Designing a nanobody against a PilZ domain-containing protein

Our target is a PilZ domain-containing protein, or possibly one domain of it, from a gammaproteobacterium. The site we are looking at spans several strands and the neighbouring loops, which carry both acidic and basic residues.

Here is the target: MFWKKSKTIEVDLPKRYDDHRDAFRIAPDKNRPVLLSLLGNTFHALNISGTGVCIRSHNFNVGQTINGTISLPSEDKIFTVTLTIITKQKDLCRCAFSKIHPEAQDLLHHYILELQKRHIVLNRRN

And here is the starting binder, a nanobody of 112 residues: EVQLVESGGGLVQAGGSLRLSCVASGIIVSKKTLAWYRQPPGNERDWVATIGGDVLLYADSVKGRFTVSRDNAKNTLYLQMNSLEPEDTATYYCWDQKSDIWGQGTLVTVSS

Predicted structure:
């Protein structure tokens, strides 16, 4: 295994725009997607945080609440979730988890934390 | 020691059908979230379908044509592929989501 590049990852903290600075978002691996099933259709999470997810769809409206499921990498269970569409720009929908099973939320937090830890460790070695 | 062994691939004409099998050991198929992936020649692996509990998920490109299922007595995951198109040509892999273990793959070639 080759060591990572020495380039540091910068976290931009310009302001207290409290909703998006506290919700670090991460893009799932290409081969290990986070999948959502919403109204009988499957969506890939383009990015995900502890509080929300971004998906690509033309068919949802801002303020819409949708019951569905989420499948997380490294887990056997598929969990129910409720999403609320917060913003939409073209076909990009930013969604909040308005209901998420506590076990799923713990697992999502762990998933995000593990990837964050990998990036932090690689930076400190450089 | 999870092992996944795919079989059932082969050469088929467009419009035809195949059923792929993934025999598992070291896990109980009915208790797992398992997936099918495929790798077209010269391309990256693409997700095809997932089964976990009573939940079935399909990629848009195969929805309505492919069906994932399990046979618990044989500890086997299946992929039924109908209405095959040349674009379905790929090596097909089964994957255990929790352990991140892949099978060796089985080649499907769809001719026009």
């Amino acid at each position: 295994m080759f060591w990572k590049k020495s380039k540091t990852i910068e976290v931009d903290l310009p302001k207290r725009y409290d909703d998006h600075r506290d919700a670090f978002r991460i893009a799932p691996d290409k081969n290990r997607p986070v999948l959502l099933s919403l109204l009988g259709n499957t969506f890939h999470a383009l990015n995900i945080s502890g509080t929300g997810v971004c998906i690509r769809s033309h068919n949802f409206n801002v303020g819409q609440t949708i019951n569905g499921t989420i499948s997380l990498p490294s887990e056997d269970k598929i969990f129910t979730v409720t999403l609320t569409i917060i913003t939409k720009q073209k076909d990009l929908c930013r969604c909040a988890f308005s209901k998420i099973h506590p076990e799923a939320q713990d697992l999502l937090h762990h998933y995000i934390l593990e990837l964050q830890k990998r990036h932090i460790v690689l930076n400190r070695r450089n | 020691e999870v092992q996944l062994v795919e079989s059932g691939g082969g050469l088929v004409q467009a419009g035809g059908s195949l059923r792929l099998s993934c025999v598992a050991s070291g896990i109980i198929v009915s208790k797992k979230t398992l997936a099918w992936y495929r790798q077209p020649p010269g391309n990256e692996r693409d997700w095809v379908a997932t089964i976990g509990g009573d939940v079935l998920l399909y990629a848009d490109s195969v929805k309505g044509r492919f069906t994932v299922s399990r046979d618990n007595a044989k500890n086997t995951l299946y992929l039924q592929m109908n209405s095959l198109e040349p674009e379905d040509t790929a090596t097909y892999y089964c994957w255990d989501q929790k352990s991140d273990i892949w099978g060796q793959g089985t080649l499907v070639t769809v001719s026009s």

Every structure and binding effect here is computed, and none is measured. Each variant is made from, and compared with, the best design so far, which we call the template.

1. At first look, Gly52Tyr with Leu57Val is predicted to hurt binding badly. Both positions are in the binder's CDR2, where Gly52 only grazes target Ile78 and Leu57 rests against target Leu35 and Ser37. The variant has no reliable modelled pose, so we cannot tell whether added bulk at 52 or lost reach at 57 matters more.

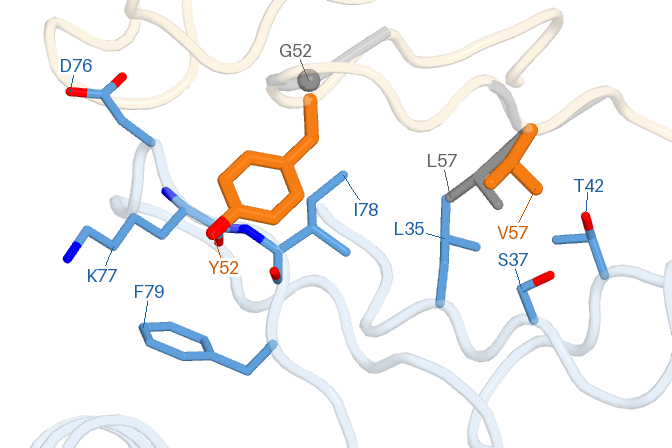
Leu57Val and Gly52Tyr laid onto the template's pose near target Leu35, Ser37 and Ile78, with old side chains gray, new ones orange and target residues blue. These views use one predicted model apiece and draw its polar contacts as dashes; the text counts only contacts that most of the models share.

2. Carrying Trp95Glu and Gln97Ser, the modelled complex appears far less stable than the template's. In the template's CDR3, Trp95 lies against target Arg32, while Gln97 hydrogen-bonds to target Ser71 and the backbone of the following loop. Both replacements are smaller and may not reach these partners, but no dependable pose lets us check.

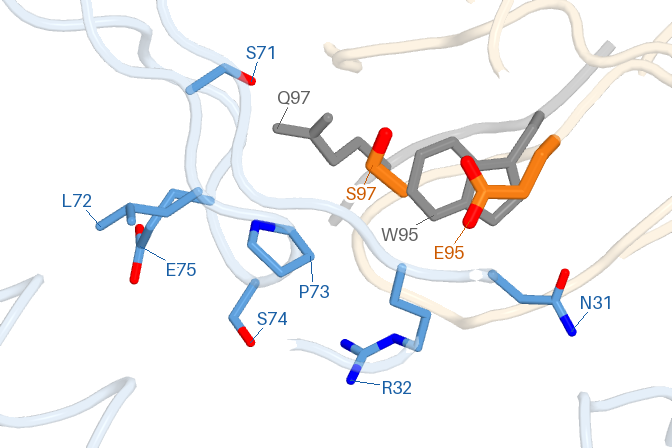
Gln97Ser and Trp95Glu beside target Arg32 and Ser71 through Glu75.

3. Thr33Val, set against the template, comes out better in predicted binding. In CDR1, Thr33 hydrogen-bonds to the backbone of target Asp76. Valine gives up that bond but still touches Asp76 and adds target Lys77 and Ile78, so extra nonpolar contact may repay the loss. The salt bridge to target Lys30 also passes from binder Glu44 to Asp46. This becomes our template.

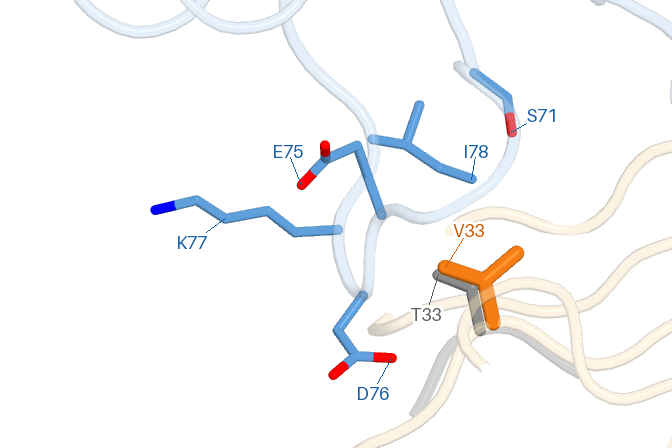
Thr33Val beside target Asp76, Lys77 and Ile78.

4. When introduced together, Val33Thr and Leu57Phe greatly improve predicted binding. Threonine restores the hydrogen bond to target Asp76. Where Leu57 meets only target Leu35, the phenylalanine ring spreads across Leu35, Leu36, Ser37, Thr42 and Ser71, and the backbone of binder Tyr58 gains a hydrogen bond to target Thr42. Because position 33 simply returns to its starting residue, we can credit Phe57, whose broad face probably suits these strands. We carry both substitutions forward.

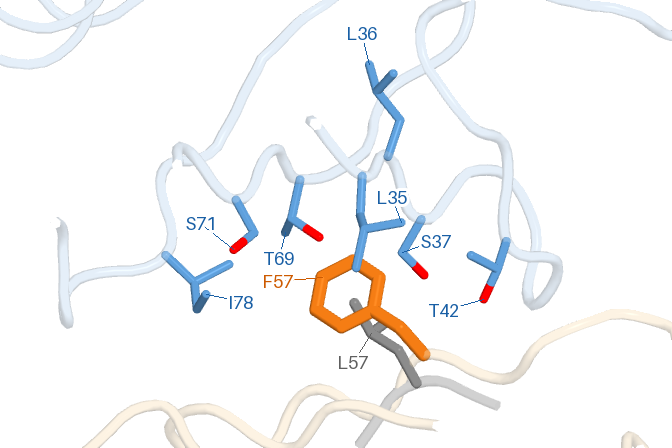
Leu57Phe among target Leu35, Leu36, Ser37, Thr42 and Ser71.

5. Applied to this binder, Thr33Gly is predicted to be highly detrimental. Glycine removes the side chain that sits against target Asp76, and no convincing pose emerges. Lost packing or a more flexible CDR1 could be responsible.

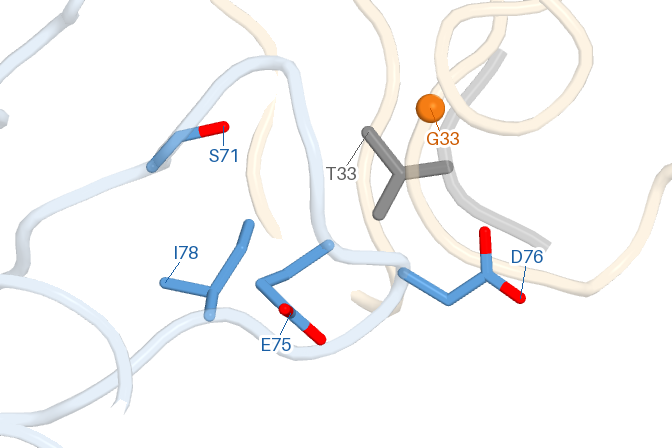
Thr33Gly near target Asp76 and Ile78.

6. Given Thr33Arg, the variant is expected to fall far short of the template. Arginine reaches beyond threonine's partner, target Asp76, to hydrogen-bond with target Pro33, Ser71 and Leu72 and press against Pro73. Meanwhile, binder Gln97 loses its hold on Ser71, Leu72 and Pro73. The long side chain seems to win its contacts by displacing a well-placed neighbour.

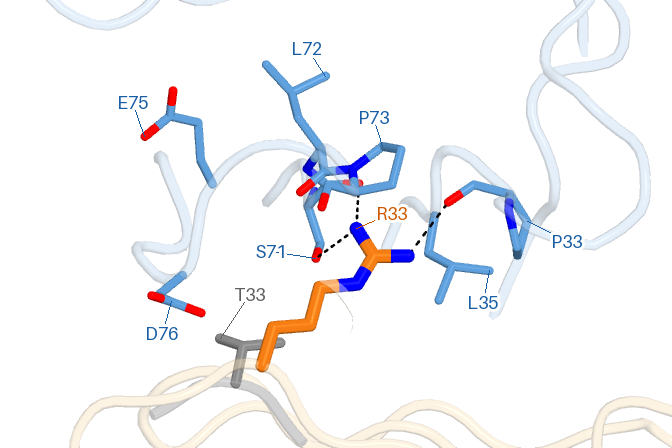
Thr33Arg with target Pro33, Ser71, Leu72, Pro73 and Asp76.

7. A quick look at Gly52Glu with Tyr58Phe suggests much weaker predicted binding. In the template, Gly52 sits at the edge of target Ile78, and Tyr58 bonds through its backbone to target Thr42. A carboxylate beside isoleucine could be costly, but this variant gives no trustworthy pose and cannot separate the two substitutions.

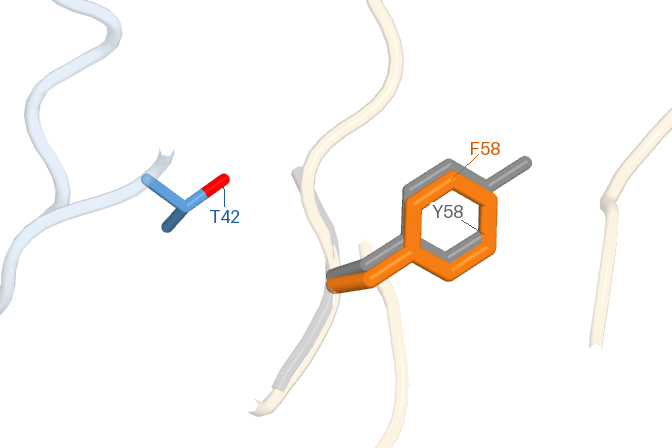
Tyr58Phe laid onto the template's pose beside target Thr42.

8. Carrying Tyr58Phe alone, the modelled complex appears about as stable as the template's. The backbone bond to target Thr42 survives, and the hydroxyl seems dispensable. That points to Gly52Glu as the likely source of the previous loss. We keep the template.

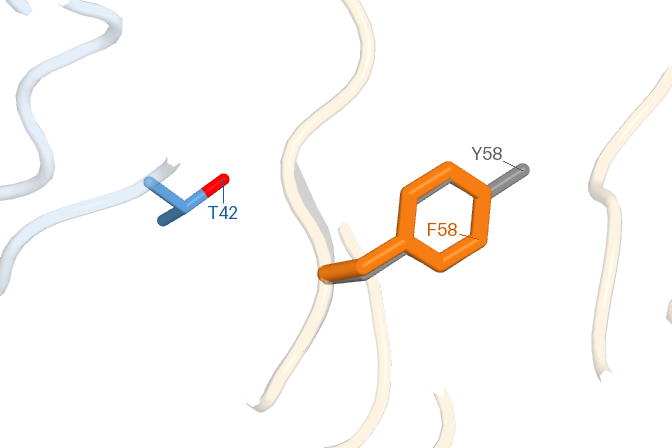
Tyr58Phe beside target Thr42.

9. Thr33Trp with Asp100Tyr, compared with the template, is computed to bind far worse. Tryptophan may be too large for threonine's place against target Asp76, and tyrosine cannot keep the salt bridge from CDR3 to target Arg32. Without a credible pose, either explanation remains possible.

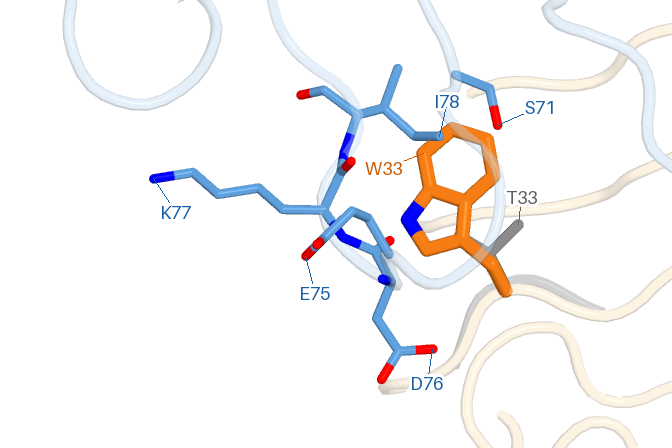
Thr33Trp laid onto the template's pose near target Ser71, Asp76 and Ile78.

10. When introduced into this binder, Tyr58Gln improves predicted binding. An aromatic side chain in CDR2 gives way to a flexible amide, yet both residues make the same backbone hydrogen bond to target Thr42. The contacts do not explain the gain. This variant is our new template.

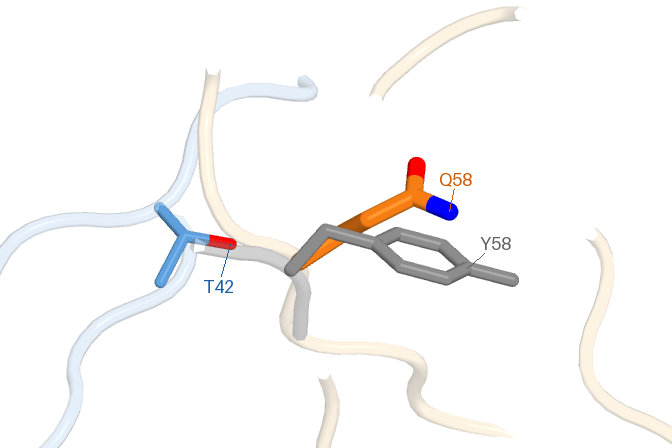
Tyr58Gln beside target Thr42.

11. Applied to this template, Lys31Ser is predicted to be roughly neutral. Lysine and serine alike only brush target Asp76, so this CDR1 charge probably contributes little. We stay with lysine.

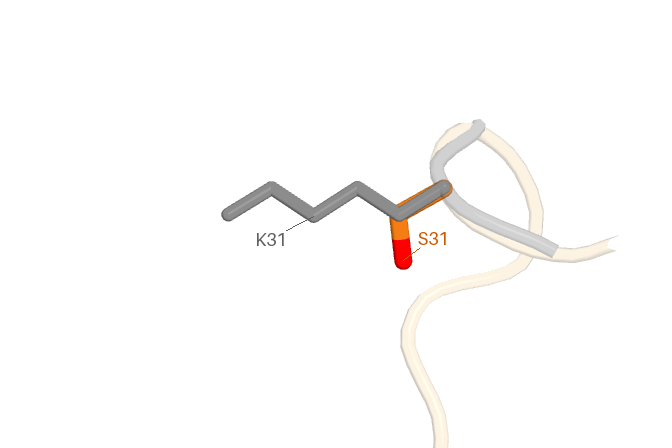
Lys31Ser, with no target residue close enough to draw.

12. Given Gly52Ser and Phe57Thr, we expect binding to fall well below the template's. Serine adds a polar group near target Ile78, while threonine replaces a ring that now stretches from target Leu35 to Ile78. Losing that coverage is a plausible cause, but the pose is uncertain and neither substitution is isolated.

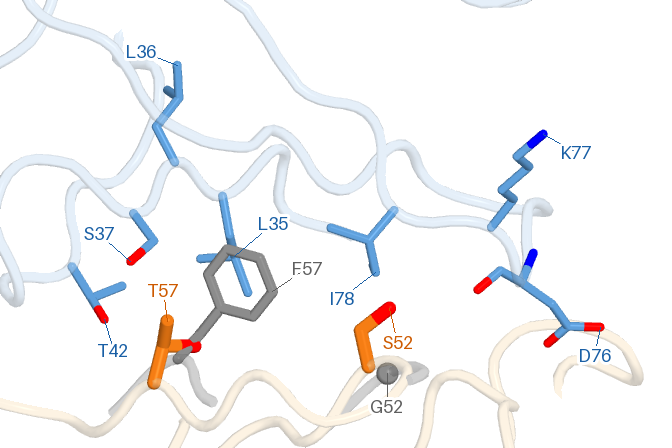
Phe57Thr and Gly52Ser laid onto the template's pose near target Leu35, Ser37, Thr42 and Ile78.

13. On a quick reading, Phe57Leu with Gln97Ser seems to hurt predicted binding severely. Of the ring's partners, leucine keeps only target Leu35 and Ser37. Serine bonds to the backbone of target Ser74 and Glu75 but loses glutamine's contacts with Ser71, Leu72 and Pro73. Both patches thin out, so both substitutions may contribute.

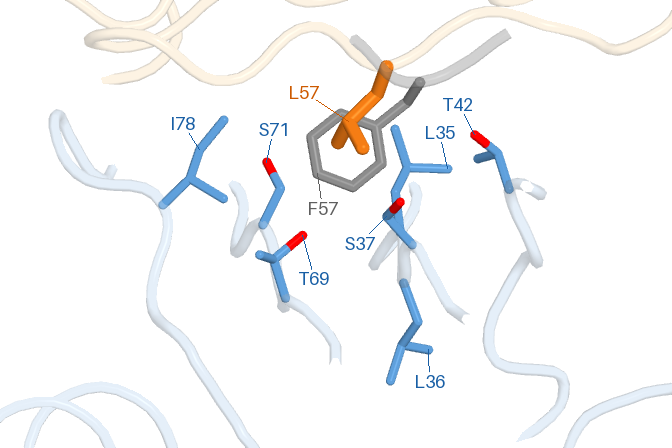
Phe57Leu among target Leu35, Ser37, Thr42, Ser71 and Ile78.

14. Carrying Leu56Phe and Lys98Asn, the modelled complex appears much less stable than the template's. Either residue at 56 scarcely meets target Ser37 and Thr42. In CDR3, asparagine keeps lysine's packing against target Ser74 and Asp76 and even adds a hydrogen bond to the Ser74 backbone. The contacts leave the loss unexplained, though removing a positive charge beside an acidic loop may matter.

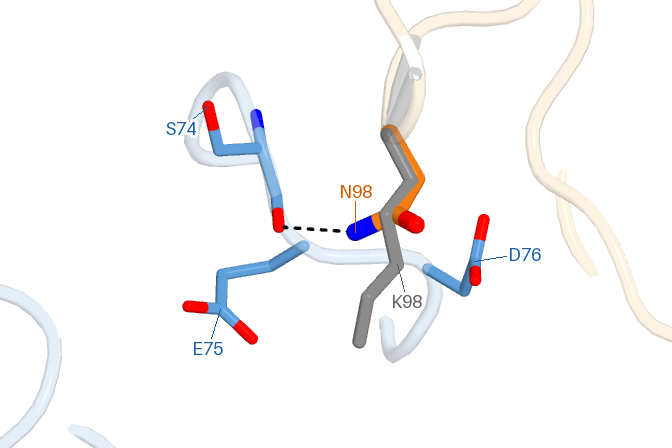
Lys98Asn beside target Ser74, Glu75 and Asp76, with the old binder laid onto the new pose.

15. Phe57Ile, set against the template, comes out far worse in predicted binding, with no reliable pose. Isoleucine is hydrophobic too, so that property alone seems insufficient. Its compact, branched shape probably cannot cover the target's strands as the flat ring does.

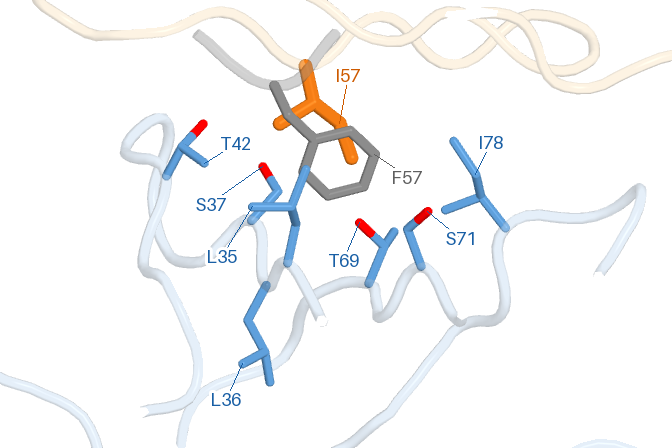
Phe57Ile near target Leu35, Ser37, Thr42 and Ile78.

16. When introduced into this binder, Thr33Ala has little effect on predicted binding. Alanine loses the hydroxyl's hydrogen bond to target Asp76 but keeps its own backbone bond and its packing there. Recalling valine, glycine and arginine, we can infer that having a small side chain matters more than having a hydroxyl. The template stays.

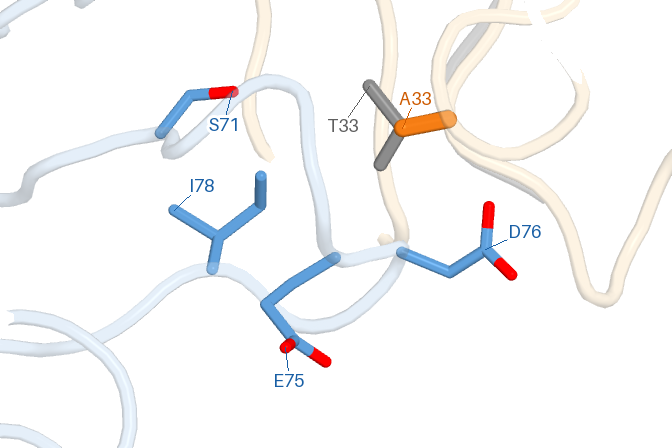
Thr33Ala beside target Asp76 and Ile78.

17. Applied to the template, Leu56Gly is predicted to be detrimental. Leucine only skims target Ser37 and Thr42, and glycine skims Ser37 alone. Binder Gln97 and Asp100 actually gain contacts with target Arg32, so the interface offers no clear reason. Perhaps glycine loosens CDR2 next to Phe57.

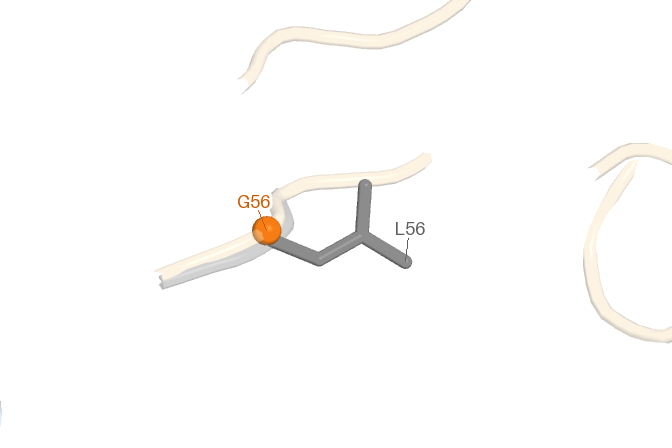
Leu56Gly, with no target residue near enough to show.

18. Given Lys32Glu, the variant is expected to bind far more weakly than the template. In CDR1, Lys32 lies against target Asp76 and forms a salt bridge with it. Reversing the charge probably turns attraction into repulsion, although there is no dependable pose to inspect.

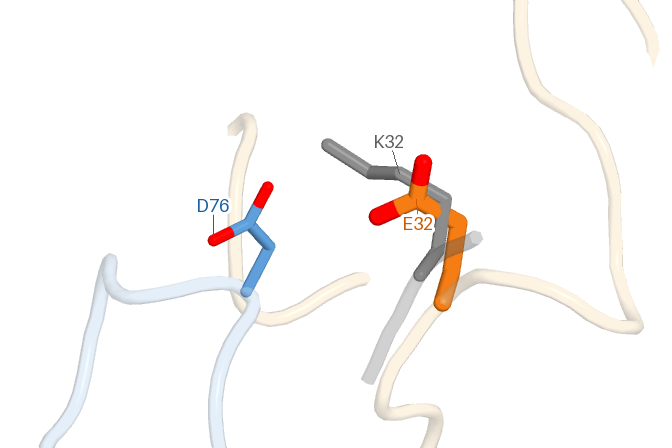
Lys32Glu beside target Asp76.

The best design overall is therefore variant 10. It differs from the start by Leu57Phe and Tyr58Gln and is predicted to bind far better.

Its sequence is: EVQLVESGGGLVQAGGSLRLSCVASGIIVSKKTLAWYRQPPGNERDWVATIGGDVLFQADSVKGRFTVSRDNAKNTLYLQMNSLEPEDTATYYCWDQKSDIWGQGTLVTVSS

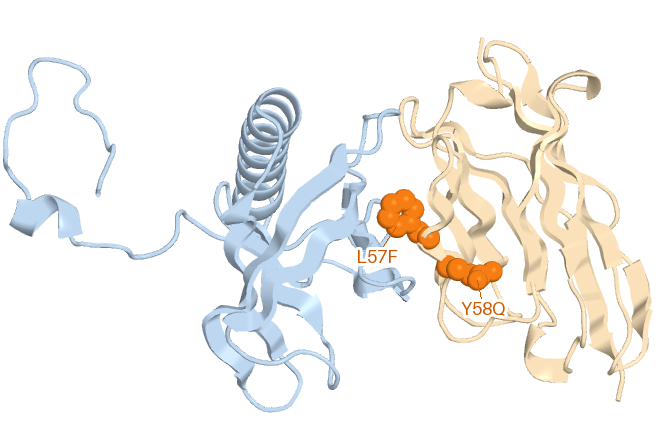
The whole final complex, with the target pale blue, the binder pale orange, and the substituted Phe57 and Gln58 side chains as orange spheres.

So what does this target want from a binder? On the strands around target Leu35 and Thr42, the predictions favor a broad aromatic ring at binder position 57, on a surface it shares with framework Trp47. At the acidic loop, they favor a positive Lys32 facing target Asp76 and a small side chain at 33, such as threonine, valine or alanine. They also prefer glutamine at 58, for reasons we cannot see. In CDR3, Trp95, Gln97 and Lys98 look worth keeping for their contacts with the target's loops, although each is changed only alongside another substitution.

The predictions disfavor a negative charge at binder position 32, glycine or bulk at 33, glycine at 56, and smaller side chains at 57. Glycine also looks safest at 52, with the caution that every replacement there comes paired with a second change.